# Nanobody variants against a Geobacteraceae response regulator

The target was a response regulator from Geobacteraceae.

Target sequence: MPEKTILIVDDEEMIRDVSAAMLEELGFATLAAANGPEAIRIFRDKGDGIAGVLLDMSMPIMDGIAVFKELRRIRPDVRVILASGYSEREVAESFGEVGVDGFVQKPFNLESLSAAVRRVVAPGDDMNA

Starting nanobody, numbered sequentially along the chain: QVQLVESGGGLVQAGGSLRLSCAASGITLSKLAIGWYRQAPGKERELVAGIVLKFDRTYYADSVKGRFTISRDNAKNTVYLQMNSLKPEDTAVYYCAAVSLENLSAAYWGQGTQVTVSS

Structure prediction before any mutation:
Amino acid sequence: MPEKTILIVDDEEMIRDVSAAMLEELGFATLAAANGPEAIRIFRDKGDGIAGVLLDMSMPIMDGIAVFKELRRIRPDVRVILASGYSEREVAESFGEVGVDGFVQKPFNLESLSAAVRRVVAPGDDMNA
Amino acid sequence: QVQLVESGGGLVQAGGSLRLSCAASGITLSKLAIGWYRQAPGKERELVAGIVLKFDRTYYADSVKGRFTISRDNAKNTVYLQMNSLKPEDTAVYYCAAVSLENLSAAYWGQGTQVTVSS
Repeated sequence: MPEKTILIVDDEEMIRDVSAAMLEELGFATLAAANGPEAIRIFRDKGDGIAGVLLDMSMPIMDGIAVFKELRRIRPDVRVILASGYSEREVAESFGEVGVDGFVQKPFNLESLSAAVRRVVAPGDDMNA
Repeated sequence: QVQLVESGGGLVQAGGSLRLSCAASGITLSKLAIGWYRQAPGKERELVAGIVLKFDRTYYADSVKGRFTISRDNAKNTVYLQMNSLKPEDTAVYYCAAVSLENLSAAYWGQGTQVTVSS
């Protein structure tokens, strides 16, 4: 399997860079966007190669929902992990059935990020050996 | 409070060397990821070197590989950027930035230090 690419969406440059470094440690390639419109633009251009999206759009959460829905319209099987200041239960109540593929509540640490990404994008696919 | 103080910038001739320092306070280095960024006039800021201190994992931009080395001194709670074989195109304000691995929600930035490489 080719190396899986994660699109990181976060408005803070250092956090995008650290997130990329951590995902690369887990065996992923990365792309980064500073905002929703940029993320959508990148996904339209390169979406076939993007295995998952780490979407850190903490406020307002409806902008994150709008970005998520547009990504799914472009490619219905896209995997999305939402990083949010709200709890997973609160986000589920707001989204109803829409639901993202994974979730980390802010503030989060490296272990939480690693667990969410591994569960959603399955880094164990054929990468072992 | 996490604080970062850069030092070591200055004027140097092409081919020369400088060592930048980033002294951290308010948290131990082992809990940080630290990056060196630079911004030349009229250009976007770019990451040139980084380290995730828990893992001693380093990153270098292609433009500086083989010339720049990032290192640490745990006793002084300080990260260094050794810049060798400097070129005029390395001229920029260099910034130290950090994120705690225990709280990936916030970044801290230093005030920047000027590096000028004359031909």

All structures and binding effects described here came from computation rather than measurement.

## 1. Binder positions 57, 105 and 106

Mutating arginine 57 to aspartate, serine 105 to leucine and alanine 106 to glycine was predicted to be strongly unfavorable. In the starting binder, Arg57 of CDR2 formed salt bridges with target Glu24 and Glu25, while in CDR3, Ser105 rested against target Lys106 and Ala106 grazed target Ile15. The variant could not be placed reliably. Aspartate may have been repelled by the glutamates, but the three effects were inseparable.

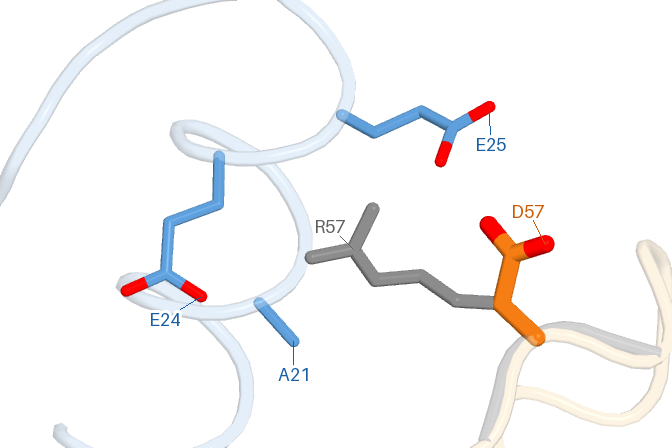
Arginine 57 to aspartate, overlaid on the earlier pose near target Ala21, Glu24 and Glu25, with the old side chain gray, the new one orange and target residues blue. Dashes in these pictures mark polar contacts in a single prediction; a bond that most other predictions lack is treated as absent in the text.

## 2. Binder positions 98, 104 and 107

With alanine 98 to lysine, leucine 104 to threonine and alanine 107 to methionine, binding was expected to fall far below that of the starting design. Binder Thr104 held on to target Phe108 but lost leucine's packing against Asn109 and Leu113. Lys98 and Met107 reached no new partners, and binder Tyr37 lost its hydrogen bond to target Asp17. A polar threonine may have suited these largely hydrophobic surroundings poorly.

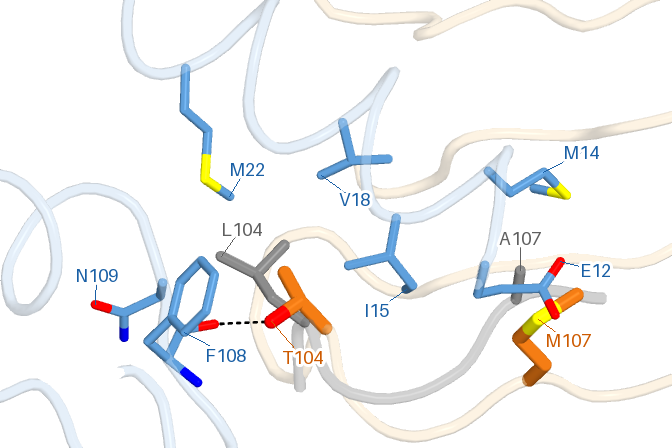
Leucine 104 to threonine and alanine 107 to methionine, with target Glu12, Met14, Phe108 and Asn109.

## 3. Binder positions 98, 102 and 105

The variant combining alanine 98 to valine, glutamate 102 to methionine and serine 105 to proline was modelled to bind far worse. Binder Ala98 and Glu102 had only brushed the target, whereas Ser105 lay against target Lys106. No dependable binding arrangement emerged. Proline restricts the backbone and could have distorted CDR3, although it was not tested alone.

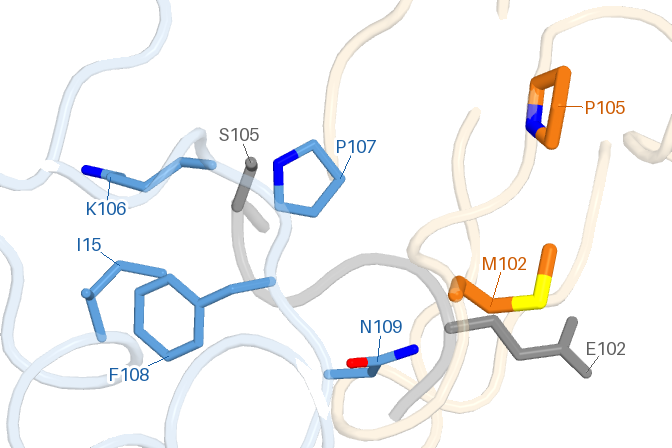
Glutamate 102 to methionine and serine 105 to proline, with target Lys106, Pro107, Phe108 and Asn109.

## 4. Binder positions 102 and 104

Applied to the starting design, glutamate 102 to serine and leucine 104 to isoleucine were predicted to disfavor binding. Binder Ile104 kept the backbone hydrogen bond to target Phe108 and packed against Ile15 and Met22 in place of Asn109 and Leu113. Ser102 stayed peripheral. Binder Trp109 lost its hydrogen bond to target Glu12, which may have contributed to the decline.

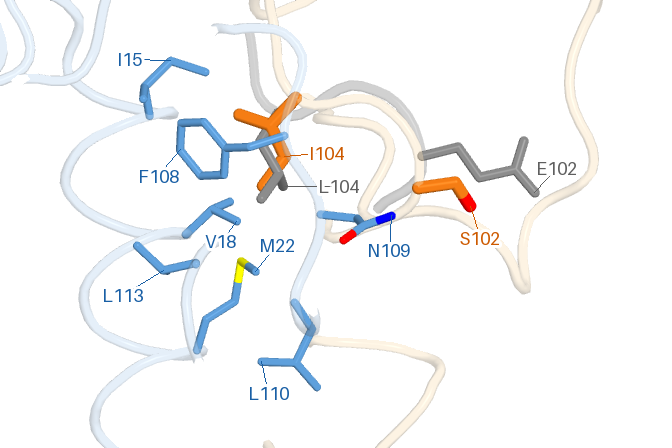
Leucine 104 to isoleucine and glutamate 102 to serine, with target Ile15, Met22, Phe108, Asn109 and Leu113.

## 5. Binder positions 103 and 104

Asparagine 103 to alanine with leucine 104 to valine was expected to leave the nanobody better able to bind. Binder Ala103 still lay against target Pro107, and Val104 settled among target Ile15, Met22 and Phe108, keeping the backbone bond to Phe108. Binder Leu101 traded a backbone bond with target Leu110 for contact with Met22. The compact valine may have fitted this hydrophobic patch more easily. This variant became the best design so far.

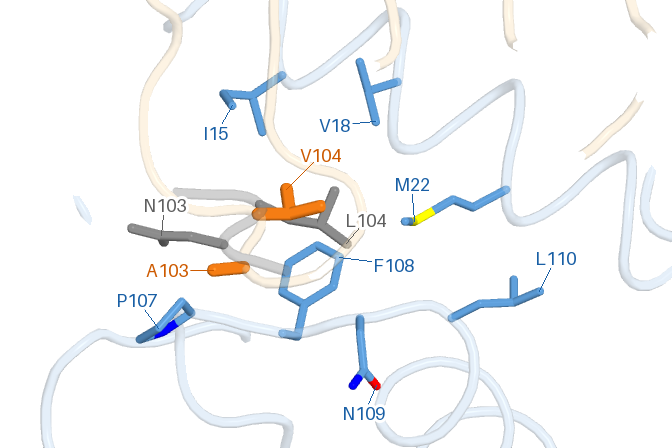
Leucine 104 to valine and asparagine 103 to alanine, with target Ile15, Met22, Pro107 and Phe108.

## 6. Binder positions 57, 98 and 105

The computed effect of arginine 57 to glutamine, alanine 98 to isoleucine and serine 105 to asparagine was strongly unfavorable. In the best design so far, Arg57 and Ala98 only skimmed target Glu24 and Met14, respectively, while Ser105 made a backbone hydrogen bond to target Lys106 and leaned on Pro107. The variant's placement was too uncertain for contacts to explain the result.

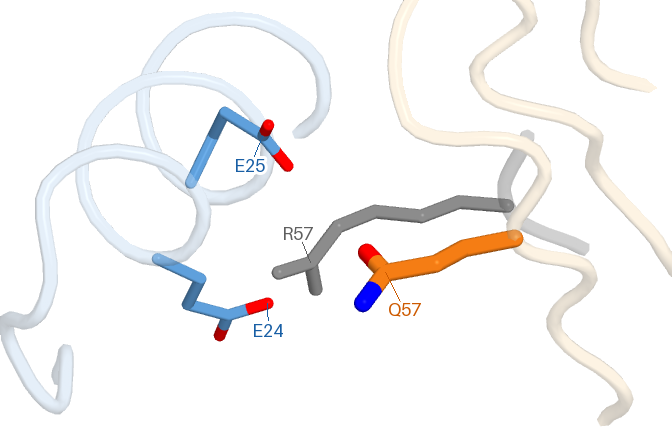
Arginine 57 to glutamine, overlaid on the earlier pose near target Glu24 and Glu25.

## 7. Binder positions 57 and 99

With arginine 57 to glycine and valine 99 to isoleucine, binding was expected to decrease sharply. Binder Gly57 had no stable target contact, and Ile99 met the same target residues as valine: Met14, Ile15 and Val18. Binder Phe55 lost its packing against target Met22. Crowding at position 99 or a looser CDR2 could each have been responsible.

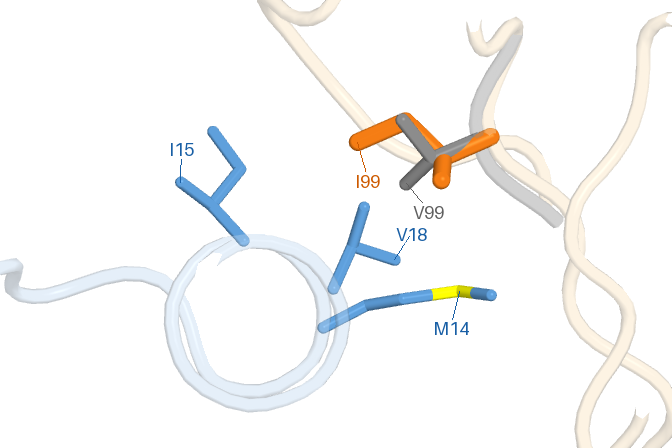
Valine 99 to isoleucine, with target Met14, Ile15 and Val18.

## 8. Binder position 101

The leucine 101 to phenylalanine variant was modelled to bind worse. Binder Leu101 had packed against target Met22, whereas the ring made only glancing contact with Met22, Phe108, Asn109 and Leu110. A flat aromatic group apparently followed this surface less well than a branched aliphatic one.

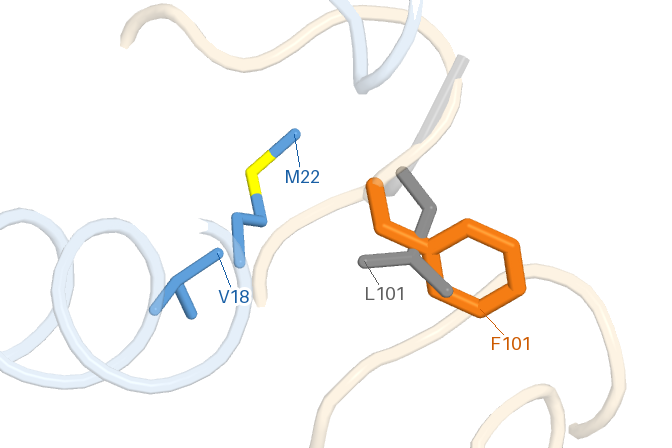
Leucine 101 to phenylalanine, with target Val18 and Met22.

## 9. Binder position 97

Applied to the best design so far, alanine 97 to valine was predicted to be roughly neutral for binding. Both side chains barely reached target Met14. Gains elsewhere, including binder Leu47 against target Met14, may have offset the lost backbone bond from binder Ala107 to target Glu12. Alanine was retained.

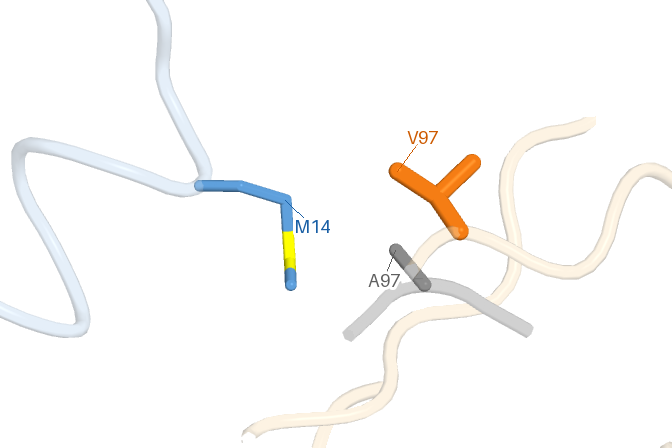
Alanine 97 to valine, with target Met14.

## 10. Binder position 104

Reverting valine 104 to leucine was expected to leave the nanobody much less able to bind. Leucine kept valine's partners and even added target Val18, but binder Phe55 lost contact with target Met22. Because Ala103 remained, this variant isolated a preference for valine in that background. The longer side chain may have disturbed neighboring packing despite touching more of the target itself.

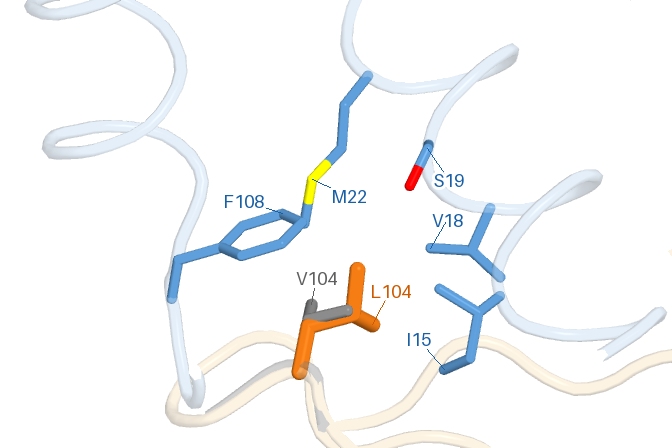
Valine 104 to leucine, with target Ile15, Val18, Met22 and Phe108.

## 11. Binder positions 97, 99 and 102

Together, alanine 97 to valine, valine 99 to leucine and glutamate 102 to valine were predicted to be strongly unfavorable. Binder Leu99 still met target Met14, Ile15 and Val18, Val97 packed against Met14, and Val102 remained marginal. However, the nanobody shifted, and its Val104 came away from target Ile15. Since Val97 alone had been neutral, extra bulk at position 99 was a plausible but unproven cause.

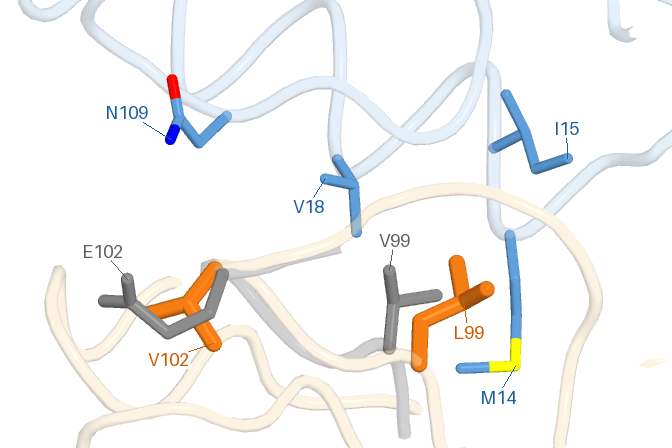
Valine 99 to leucine and glutamate 102 to valine, with target Met14, Ile15, Val18 and Asn109.

## 12. Binder position 52

The valine 52 to tyrosine variant was modelled to bind about as well as the best design so far. Binder Val52 had lacked a steady partner, while tyrosine reached target Met14, Asp17, Val18 and Ala21. Meanwhile, binder Leu101 left target Met22, and binder Ala107 lost its bond to target Glu12. The changes seemed to cancel, and the mutation was not kept.

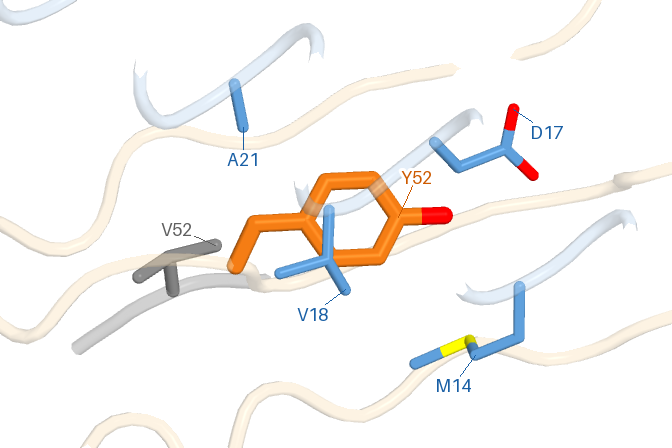
Valine 52 to tyrosine, with target Met14, Asp17, Val18 and Ala21.

## 13. Binder position 107

Applied to the best design so far, alanine 107 to leucine was predicted to favor binding. Alanine had touched target Met14 and made a backbone bond to Glu12; leucine instead packed across Glu12, Met14 and Ile15. In the binder framework, Tyr37 gained a hydrogen bond to target Glu12 and Leu47 reached Met14. Fuller burial of this patch probably helped. The mutation was carried forward.

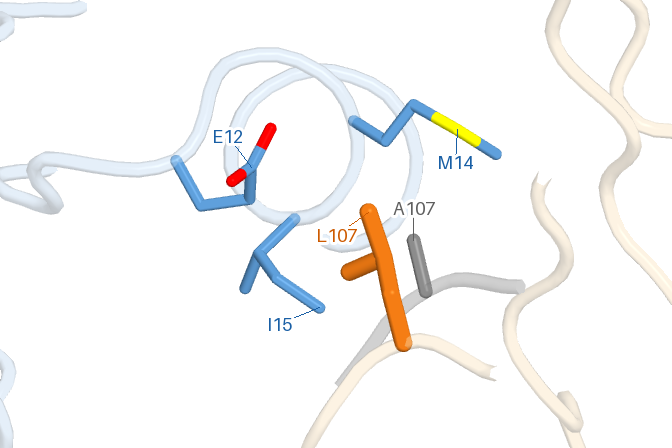
Alanine 107 to leucine, with target Glu12, Met14 and Ile15.

## 14. Binder position 105

Serine 105 to glycine was expected to leave the nanobody about as able to bind as before. Serine had rested on target Pro107, while glycine only brushed target Ile15 and Lys106, suggesting that the serine side chain contributed little. The best design so far was unchanged.

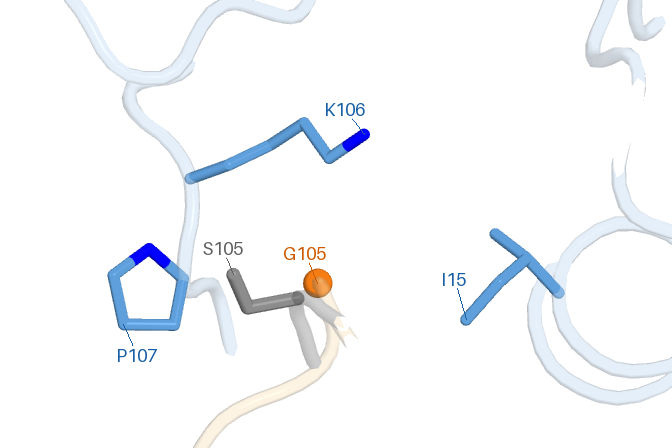
Serine 105 to glycine, with target Ile15, Lys106 and Pro107.

## 15. Binder positions 102, 104 and 105

The computed effect of glutamate 102 to tyrosine, valine 104 to isoleucine and serine 105 to methionine was strongly unfavorable. Binder Glu102 had been peripheral, but Val104 had nestled among target Ile15, Met22 and Phe108, with Ser105 beside target Pro107. No reliable complex was obtained. All three side chains grew, so CDR3 may no longer have fitted.

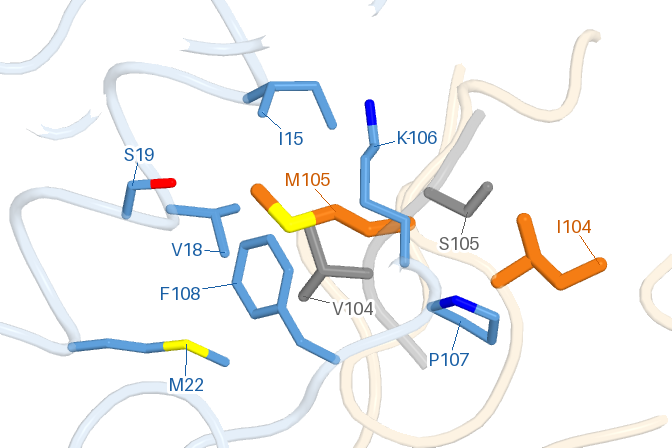
Serine 105 to methionine and valine 104 to isoleucine, overlaid on the earlier pose near target Ile15, Met22, Pro107 and Phe108.

## 16. Binder position 59

With tyrosine 59 to aspartate, binding was expected to stay about level. Binder Tyr59 had packed against and hydrogen-bonded to target Glu13. Aspartate gave this up and placed a negative charge near target Asp17, so the contacts did not explain the tolerance. Tyrosine was retained.

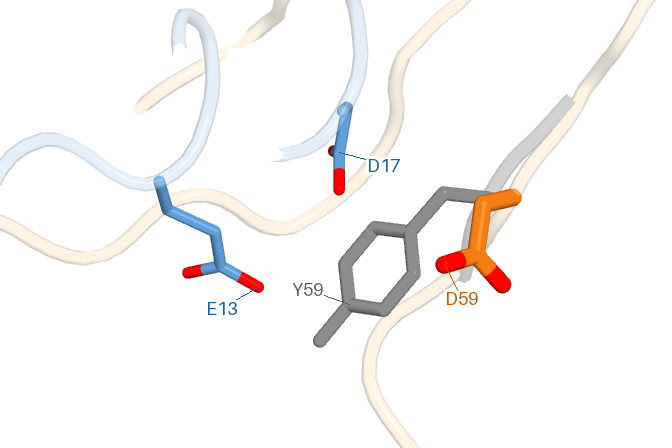
Tyrosine 59 to aspartate, with target Glu13 and Asp17.

## 17. Binder positions 52, 55 and 105

The variant combining valine 52 to isoleucine, phenylalanine 55 to tyrosine and serine 105 to glycine was modelled to bind better. Binder Ile52 kept target Val18 and exchanged Ala21 for Asp17. Tyr55 preserved the ring's packing against target Ala21 and Glu25 and added a hydrogen bond to Glu25, which also gained a salt bridge from binder Lys54. Glycine alone had been neutral, so the benefit probably came from one or both CDR2 mutations. All three were carried forward.

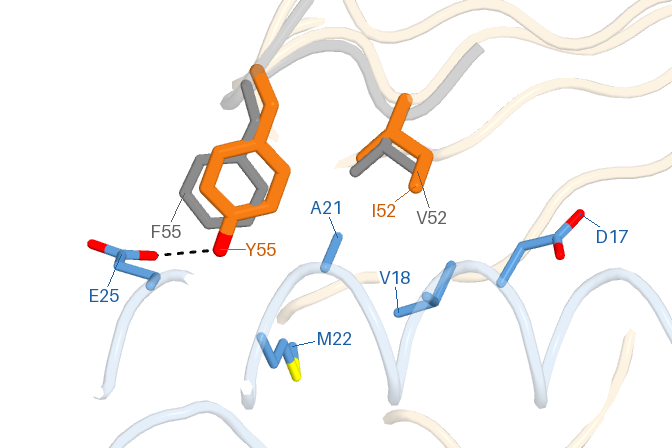
Phenylalanine 55 to tyrosine and valine 52 to isoleucine, with target Asp17, Val18, Ala21 and Glu25.

## 18. Binder positions 102, 105 and 107

Applied to the best design so far, glutamate 102 to glycine, glycine 105 to leucine and leucine 107 to isoleucine were predicted to disfavor binding strongly. Binder Glu102 and Gly105 had made only light contacts, whereas Leu107 had covered target Glu12, Met14 and Ile15. The variant could not be positioned with confidence. Every variant with that problem carried a residue larger than serine at 105, which suggested limited room there.

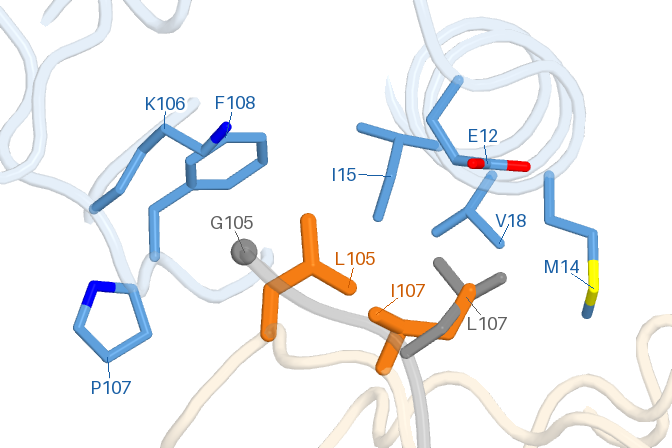
Glycine 105 to leucine and leucine 107 to isoleucine, overlaid on the earlier pose near target Glu12, Met14, Ile15 and Lys106.

## The best design and what the predictions favored

Variant 17 was the best overall, with a confidently modelled interface and far better predicted binding than the start. It carried valine 52 to isoleucine, phenylalanine 55 to tyrosine, asparagine 103 to alanine, leucine 104 to valine, serine 105 to glycine and alanine 107 to leucine.

Final sequence: QVQLVESGGGLVQAGGSLRLSCAASGITLSKLAIGWYRQAPGKERELVAGIILKYDRTYYADSVKGRFTISRDNAKNTVYLQMNSLKPEDTAVYYCAAVSLEAVGALYWGQGTQVTVSS

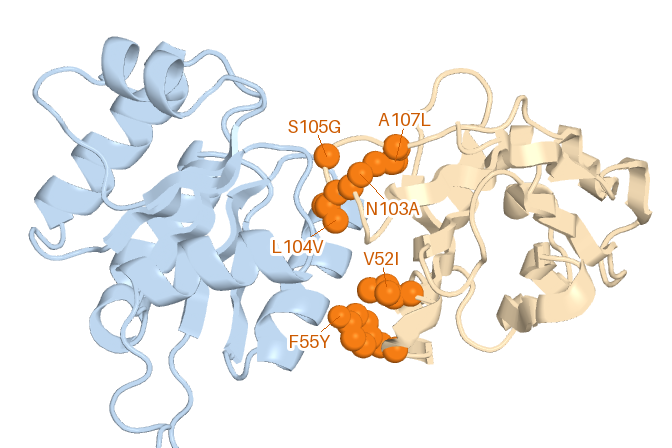
The whole final complex, with the target pale blue, the binder pale orange and side chains differing from the start as orange spheres.

The predictions favored closely fitted aliphatic side chains in CDR3 over the target's hydrophobic helix face of Met14, Ile15, Val18 and Met22: valine at binder positions 99 and 104, and leucine at 101 and 107. Val104 also paired its backbone with target Phe108, beside binder Ala103 on target Pro107.

Around this core, they favored hydrogen-bond donors and positive charges facing the target's glutamates: binder Tyr37 at Glu12, Lys54 and Tyr55 at Glu25, and Arg57 at Glu24. Binder Leu47 and Ile52 added packing along the helix.

The clearest things to avoid were phenylalanine at 101 and leucine at 104, each disfavored alone. Enlarging binder positions 98, 99 or 105, or replacing Arg57, also accompanied large predicted losses, though only in combination with other mutations. Added contact did not reliably improve predicted binding when neighboring contacts were lost in exchange.